The target was the medium/long-chain acyl-CoA thioesterase YigI from Rhodobacterales: MTMTPADAQSVLEHAFAPWVKALDLTITDISPQGATLTMPITDDLARIGGIISGQALAAMADTSMVFAAMGFLGEPKPVATTNLDTVFLRPGTGDLIRCDAEIVRAGKALIFCRASMTAMPSDKLVATATATFFLPS

The starting binder was a nanobody, numbered here sequentially along its chain: QLQLVESGGGLVQPGGSLRLSCEASGSVSDIVTEAWYRQAPGKQRELVAWIFLGILTRYADSVKGRFTISRDNAKNTVYLQMNSLRPEDTAIYYCAAFTLSPEGPGEHWGKGTPVTVSS

Co-folded model of the target and the binder:
């Protein structure tokens, strides 16, 4: 049973906190190797100058890597984030941020992920992140 | 601690119907997802259907349109209604519950209930 972007979007709508849903994330791709999400740069998420907030980028990264882990598992199992490390490289401006999350390594107890966040349409790398997730035991 | 008990399996002719039940007891408030898996002799266990938070359901392609998963929240019981059964549905059916608690994510399995479809 392969998780589709529609399945993942439904999980986001029903299982995530209202403030995470307020990021207006869209799952555009999900597979055993990773997930791709987009987040519009809106007035609610940007600071003065139209620059996406670091908090929004961190929340996007965590969420995107959770879906990468779910895509790897192929099942809607809850996972728990143990760490999230985000590096901010450039001011994020433009229309939206694209997050490409991927599996780095997966074992029985832990999944290691990384993510890259790119501002669109400029195609400039804005931030990167890594995370580790515990699996159901 | 969470315990799952399946029931409702048995012997049935092709084209027949069965309803499997999975009653959960213990830390039932921690449950996020319930699922039915099946394992035929000599095969790997496969996911049949799941229900997320009692509302979102999905099915394996091989059972779509024939099987329905549902939940009775008052009884903490998940059902698998199996219609139009085929010999290839023969397997041991396992109920699973996936939980999230302050101690982290967990998974819990029933002992299984056998289903045999043969003429």
């Amino acid at each position: 049973m392969t998780m589709t972007p529609a399945d993942a979007q439904s999980v986001l709508e029903h299982a995530f906190a209202p403030w995470v849903k307020a990021l207006d994330l869209t799952i555009t791709d999900i597979s055993p190797q990773g997930a791709t999400l987009t987040m519009p740069i809106t007035d609610d998420l940007a600071r003065i100058g139209g620059i996406i907030s670091g908090q929004a980028l961190a929340a996007m990264a965590d969420t995107s890597m959770v879906f990468a882990a779910m895509g790897f598992l192929g099942e809607p199992k809850p996972v728990a984030t143990t760490n999230l490390d985000t590096v901010f490289l450039r001011p994020g401006t433009g229309d939206l941020i694209r997050c490409d999350a991927e599996i780095v390594r997966a074992g029985k107890a832990l999944i290691f992920c990384r993510a890259s966040m790119t501002a669109m349409p400029s195609d400039k790398l804005v931030a990167t992140a890594t995370a580790t997730f515990f699996l159901p035991s | 601690q969470l315990q799952l008990v399946e029931s409702g399996g048995g012997l049935v002719q092709p084209g027949g119907s069965l309803r499997l039940s999975c009653e959960a007891s213990g830390s039932v408030s921690d449950i996020v997802t319930e699922a039915w898996y099946r394992q035929a002799p000599g095969k790997q266990r496969e996911l049949v259907a799941w229900i997320f938070l009692g509302i979102l359901t999905r099915y394996a392609d091989s059972v779509k349109g024939r099987f329905t998963i549902s939940r009775d929240n008052a009884k903490n019981t998940v059902y698998l209604q199996m219609n139009s059964l085929r010999p290839e549905d023969t397997a041991i059916y396992y109920c699973a519950a996936f939980t999230l608690s302050p101690e982290g994510p967990g998974e819990h399995w029933g002992k299984g209930t056998p289903v045999t479809v043969s003429s």

All structures and effects on binding described here came from computational prediction, and none was measured in a laboratory.

The first variant changed threonine 99 to tyrosine in the binder's CDR3 loop, where the threonine only grazed the target's Pro78. The result was a large predicted gain, and this became the best design so far. Tyr99 also made little contact with Pro78, but other residues shifted. The binder's Trp50 gained packing against target Glu75, and its Pro105 against Pro78, while some contacts elsewhere disappeared, including a salt bridge from binder Glu107 to target Lys77. The benefit may have been indirect, arising from how this particular loop settled.

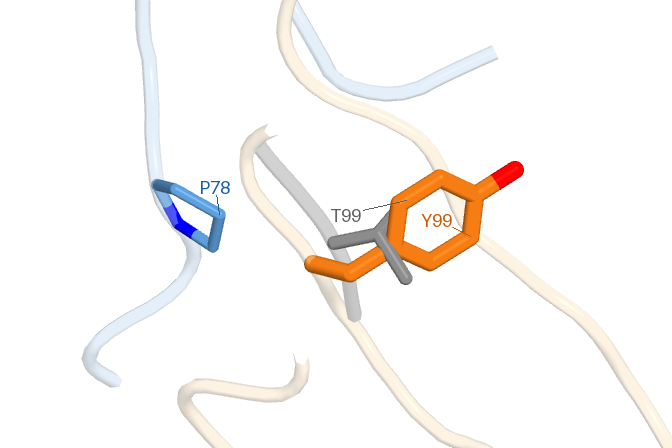
Threonine 99 to tyrosine beside target Pro78, with the old side chain in gray, the new one in orange and the target in blue. Dashes in these pictures mark polar contacts in a single prediction; only those that persist from model to model count as bonds in the text.

With Tyr99 in place, three substitutions were made together: threonine 33 to tyrosine in CDR1, and tryptophan 50 to methionine and phenylalanine 52 to asparagine in CDR2. Thr33 had hydrogen-bonded to the backbone of target Pro76. Trp50 had rested against the target's Met1, Glu75 and Pro76, and Phe52 against its Val11, Ala15 and Pro76. The variant ranked far worse and could not be placed reliably on the target. Removing a hydrogen bond and two aromatic side chains around one proline probably dismantled that patch, though no single substitution could be blamed.

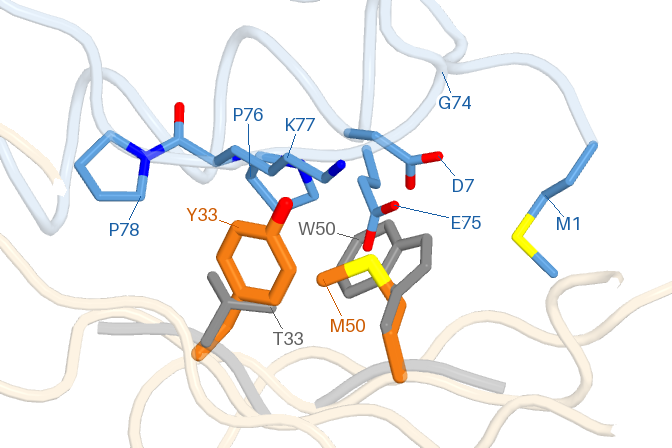
Tryptophan 50 to methionine and threonine 33 to tyrosine, laid onto the earlier design's pose near target Met1, Glu75 and Pro76.

Changing leucine 100 to asparagine replaced a CDR3 side chain that had packed against target Pro78. This variant came out ahead in the prediction, and Asn100 was carried forward with Tyr99. The asparagine only brushed Pro78, while the binder's Thr33 added packing against target Pro76. A smaller, polar residue may have suited a partly exposed position and let CDR1 sit closer.

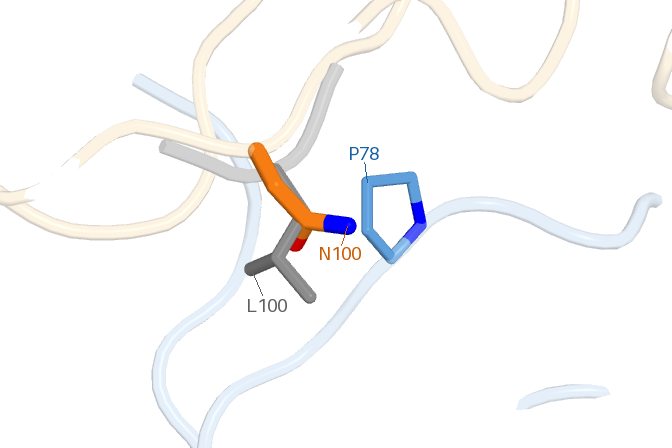
Leucine 100 to asparagine, shown with target Pro78.

Next came glutamate 107 to leucine, also in CDR3. The glutamate had lain against Pro136 and Ser137 at the target's C terminus, sharing a backbone hydrogen bond with Ser137. The substitution was computed to be unfavorable and was dropped. Leu107 touched the same pair, but neither it nor the binder's Pro105 kept a backbone hydrogen bond to Ser137. New contacts from binder Arg58 to target Thr4 and from binder Phe98 to target Glu75 did not rescue it. A bulky hydrophobic side chain may have been a poor match for the polar chain end.

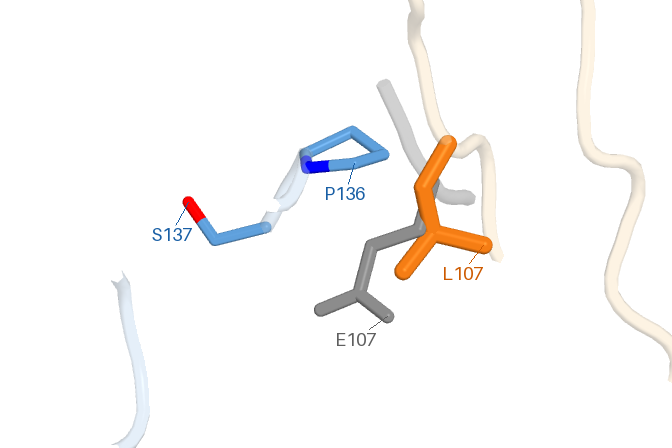
Glutamate 107 to leucine beside the target's Pro136 and Ser137.

In CDR1, threonine 33 to valine altered the residue that both packed against target Pro76 and hydrogen-bonded to its backbone. A large predicted loss followed, with no dependable arrangement of the complex. Valine has nearly the shape of threonine but carries a methyl group in place of the hydroxyl, so the comparison suggested that the hydroxyl's hydrogen bond was an important anchor.

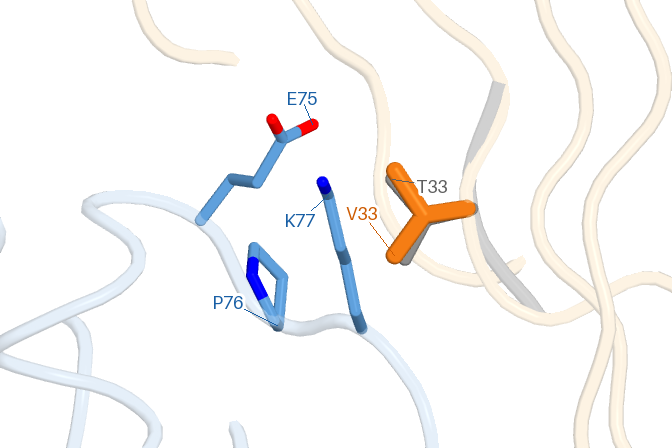
Threonine 33 to valine, superimposed on the earlier design's pose with target Glu75, Pro76 and Lys77.

Another variant combined phenylalanine 52 to glutamate, leucine 56 to tyrosine and tyrosine 59 to valine, all in CDR2. On the target, Phe52 had covered Val11, Ala15 and Pro76, Leu56 had leaned on Asp7, and Tyr59 had just reached Met1. The combination came out far behind in the prediction, and its position on the target was uncertain. Putting a charge against a nonpolar patch was a plausible cause, but the other two substitutions could also have contributed.

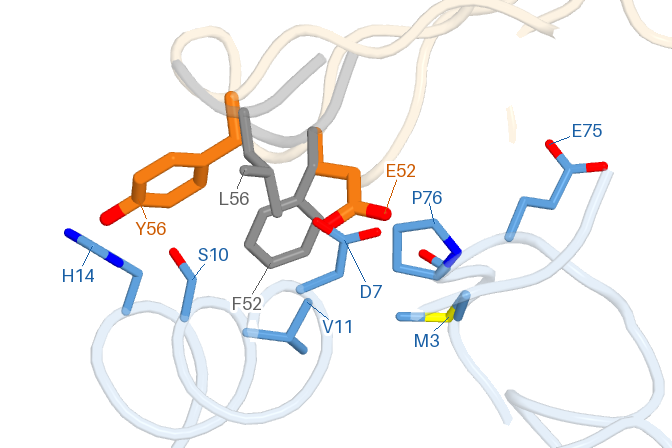
Phenylalanine 52 to glutamate and leucine 56 to tyrosine, laid onto the earlier design's pose near target Asp7, Val11 and Pro76.

Tyrosine 59 to tryptophan was then tried alone, enlarging a binder residue that had only a glancing contact with target Met1. It ranked worse than the best design so far. Trp59 remained at the fringe of Met1, and the binder's Phe98 lost its contact with target Pro136. The larger ring added no packing, although the local contacts did not explain the loss.

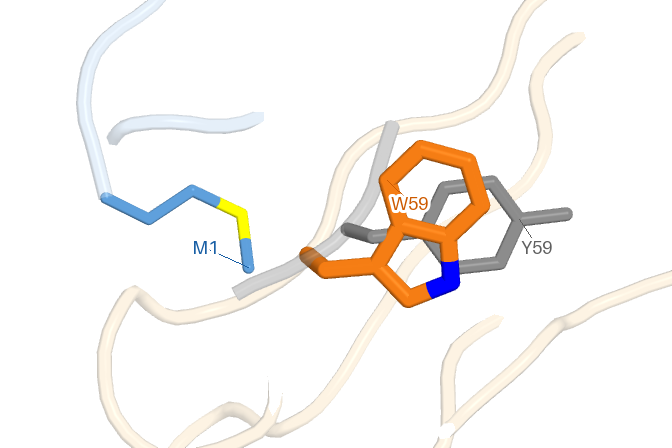
Tyrosine 59 to tryptophan next to target Met1.

Phenylalanine 98 to tyrosine added a hydroxyl to a CDR3 ring that lay against the target's Lys77, Pro78 and Pro136. The ranking was essentially unchanged, and Phe98 was retained. Tyr98 touched the same residues, which suggested that the shared ring supplied the packing and the hydroxyl neither helped nor interfered.

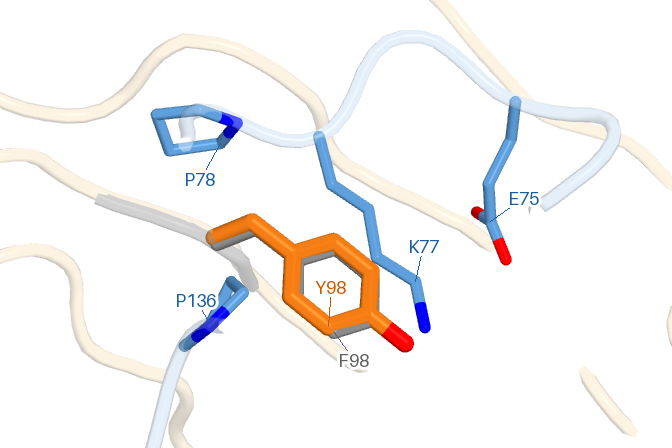
Phenylalanine 98 to tyrosine among target Glu75, Lys77, Pro78 and Pro136.

Leucine 56 to histidine changed the CDR2 residue resting on Asp7, in the helix near the target's N terminus. This was computed to be strongly unfavorable, and the model found no convincing placement for the binder. A flat, polar ring may have been unable to reproduce the fit of the branched, nonpolar leucine.

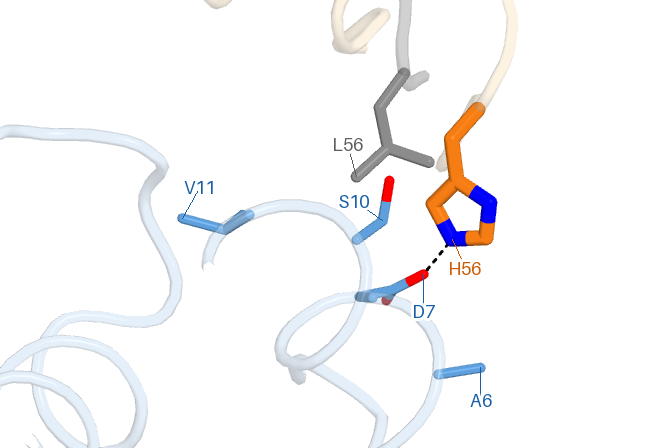
Leucine 56 to histidine beside the target's Ala6, Asp7, Ser10 and Val11.

The next variant joined phenylalanine 52 to glycine in CDR2 with phenylalanine 98 to methionine and glycine 106 to serine in CDR3. Phe52 had contacted the target's Val11, Ala15 and Pro76, and Phe98 its Lys77, Pro78 and Pro136, while Gly106 had skimmed its Pro136 and Ser137. The predicted loss was large, and the modelled complex was too uncertain for contacts to be read. Lost aromatic packing was a likely contributor. Every variant lacking Phe52 had ranked far worse, but each carried other substitutions, so its importance remained an inference.

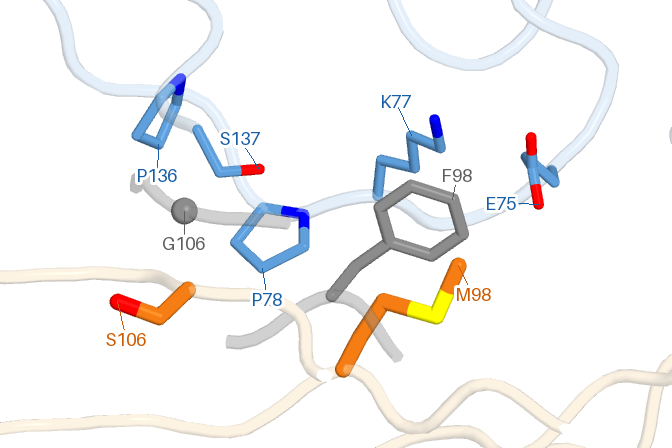
Phenylalanine 98 to methionine and glycine 106 to serine, with target Lys77, Pro78, Pro136 and Ser137.

Tyrosine 99 to tryptophan revisited the CDR3 position that lightly touched target Pro78. The variant ranked far worse. Trp99 made no more of that contact, and although the binder's Asn100 now packed against Pro78, its Thr33 lost packing with target Pro76, its Phe98 left target Pro136, and its Pro105 lost the backbone hydrogen bond to target Ser137. Position 99 again seemed to act through its neighbors, with the larger ring perhaps distorting the loop.

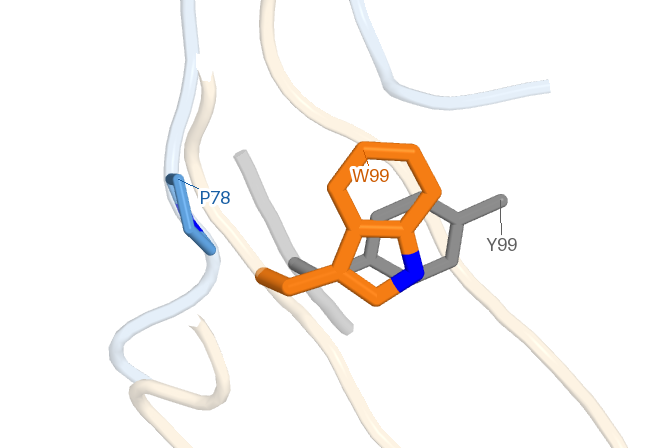
Tyrosine 99 to tryptophan, shown with target Pro78.

Further along CDR3, proline 105 to tryptophan replaced a residue nestled among the target's Pro78, Val79, Ala80, Leu135 and Pro136, with a backbone hydrogen bond to its Ser137. The prediction put this variant far behind and gave it no trustworthy binding geometry. The compact proline probably fitted this nonpolar surface while restraining the loop, and tryptophan could offer neither the same shape nor the same rigidity.

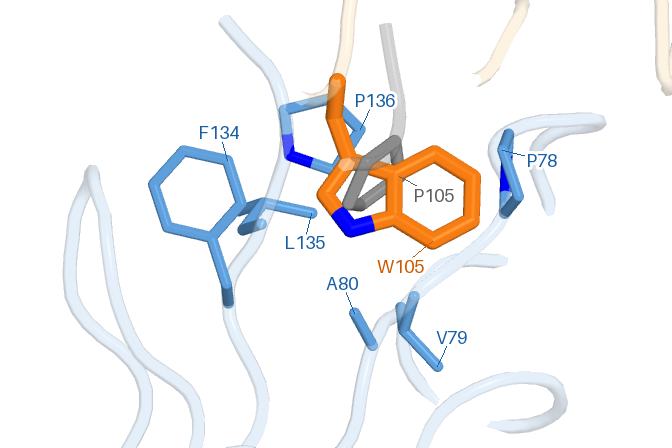
Proline 105 to tryptophan among target Pro78, Val79, Ala80, Phe134, Leu135 and Pro136.

Leucine 56 to glutamine put an amide where the binder's leucine had packed against target Asp7. The outcome was a predicted loss. Gln56 nevertheless formed hydrogen bonds to the target's Asp7 and Ser10, and the binder's Trp50 gained contact with Asp7. Polar groups must give up water to bond with each other, so the new bonds may have been worth less than the leucine packing they replaced.

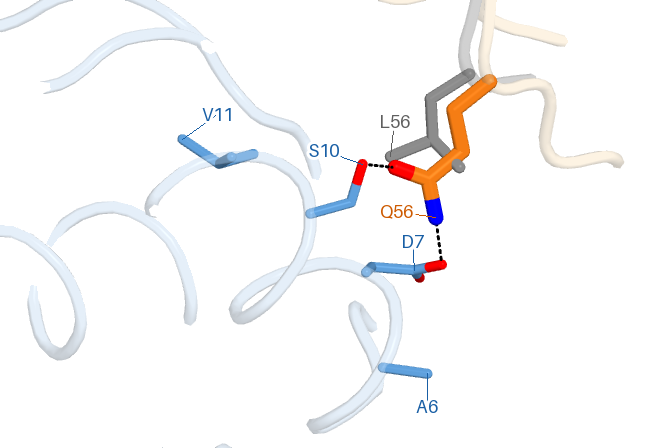
Leucine 56 to glutamine near target Asp7 and Ser10.

At the same position, leucine 56 to lysine exchanged the nonpolar contact with target Asp7 for a positively charged side chain. It ranked far worse, and the binder's orientation was left unresolved. A nearby aspartate was no guarantee of a useful salt bridge. Together with histidine and glutamine, lysine suggested that this site favored nonpolar packing despite its acidic neighbor.

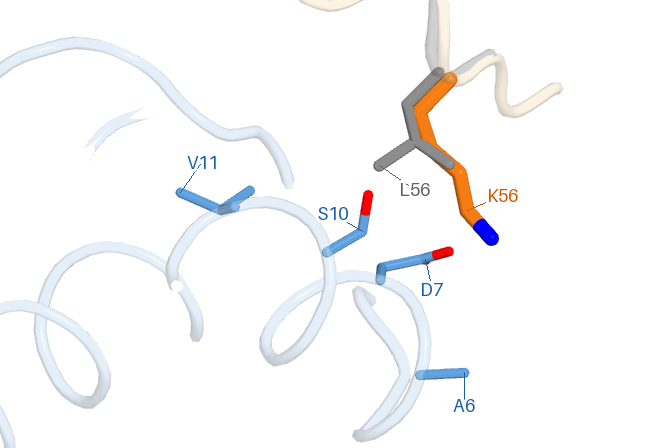
Leucine 56 to lysine with the target's Ala6, Asp7, Ser10 and Val11.

Proline 105 to alanine placed a small side chain where the binder's proline had met target residues Pro78 to Ala80 and Leu135 to Ser137. The substitution was computed to be highly unfavorable, and no well-defined complex emerged. Since both a small and a large replacement had fared badly, crowding alone was an unlikely explanation. The proline's ring shape or its constraint on the backbone probably mattered.

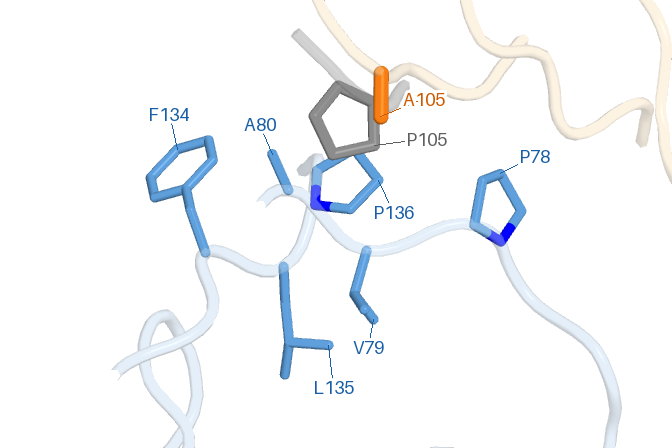
Proline 105 to alanine beside target Pro78 to Ala80 and Phe134 to Pro136.

In CDR2, tryptophan 50 to serine replaced the ring that had spanned the target's Met1, Glu75 and Pro76. This brought a large predicted loss. Ser50 made no consistent contact with the target, and CDR3 lost several contacts with the target's C terminus. Binder Leu53 reached target Ala15 and binder Arg58 hydrogen-bonded to the backbone of target Gly74, but these apparently could not replace the broad surface of the indole.

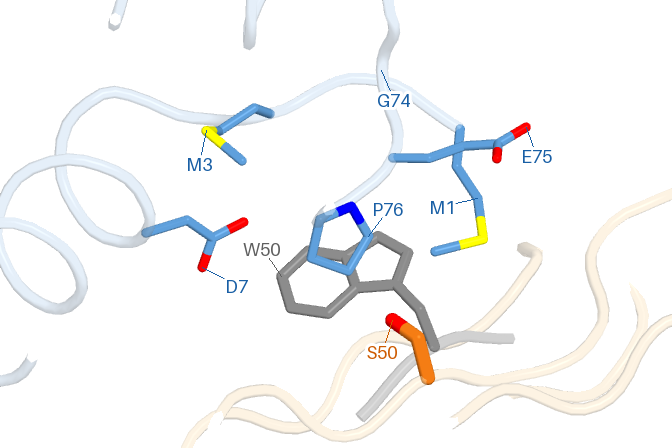
Tryptophan 50 to serine near the target's Met1, Gly74, Glu75 and Pro76.

Tyrosine 59 to leucine, tyrosine 99 to threonine and glutamate 107 to alanine were then combined. Tyr59 and Tyr99 had only grazed target Met1 and Pro78, respectively, while Glu107 had packed against target Pro136 and Ser137 and shared a backbone hydrogen bond with the latter. The variant ranked better and became the best design so far. Leu59 and Thr99 stayed marginal, and Ala107 kept the packing without the hydrogen bond. The binder's Asn100 now packed against Pro78, and its framework residue Trp109 hydrogen-bonded to the Ser137 backbone. Meanwhile, binder Phe98 lost contact with Pro78 and Pro136, and binder Pro105 lost its bond to Ser137. A small residue at 107 may have let the target's tail approach Trp109, but no substitution could be credited separately. The return of Thr99 suggested that the value of tyrosine there depended on the surrounding sequence, or that the other changes outweighed its removal.

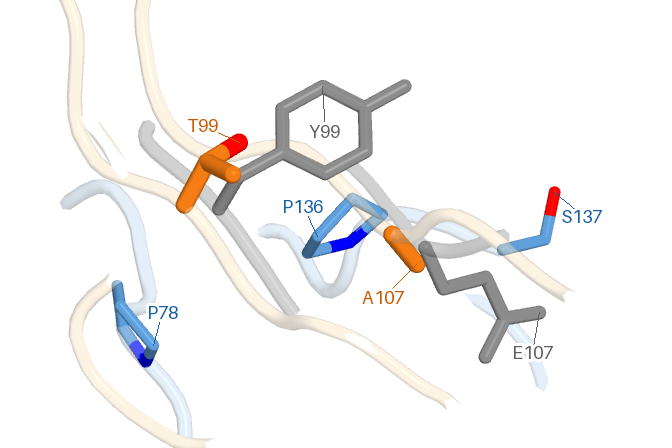
Glutamate 107 to alanine and tyrosine 99 to threonine, with target Pro78, Pro136 and Ser137.

That variant was the best overall and ranked far better than the start, from which it differed by Leu59, Asn100 and Ala107. Its interface was predicted with confidence, and its sequence was: QLQLVESGGGLVQPGGSLRLSCEASGSVSDIVTEAWYRQAPGKQRELVAWIFLGILTRLADSVKGRFTISRDNAKNTVYLQMNSLRPEDTAIYYCAAFTNSPEGPGAHWGKGTPVTVSS

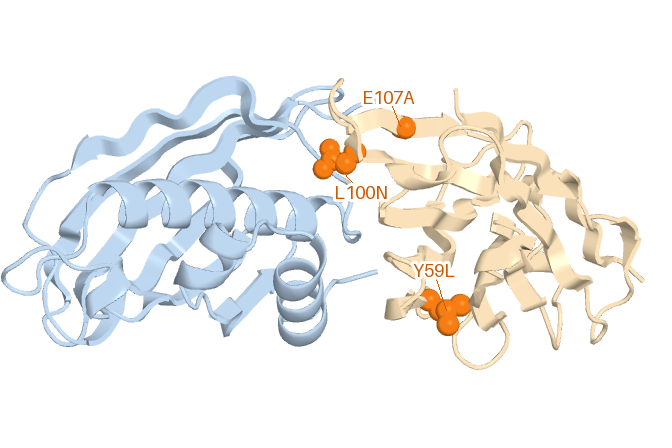
The whole final complex, with the target in pale blue, the binder in pale orange and the side chains that differ from the start as orange spheres.

Against this target, the predictions favored a binder that held the loop from Glu75 to Pro78 while also reaching the N-terminal helix and the C-terminal tail. The clearest preferences on the binder were a hydrogen-bonding hydroxyl at 33, a broad aromatic ring at 50, a nonpolar leucine at 56 and proline at 105. Phenylalanine at 52 probably belonged with them, and position 98 accepted either phenylalanine or tyrosine. The final model also kept a hydrogen bond from binder Tyr37 to target Glu75 and a salt bridge from binder Arg58 to target Asp7, though neither binder residue was varied.

Around that core, the predictions favored asparagine over leucine at 100, and Leu59, Thr99 and Ala107 as a set. They disfavored tryptophan at 59 or 99, leucine at 107, and polar or charged residues at 56, even when new hydrogen bonds formed. The predicted gains came from adjusting the edges of the interface while leaving Thr33, Trp50, Phe52, Leu56 and Pro105 in place.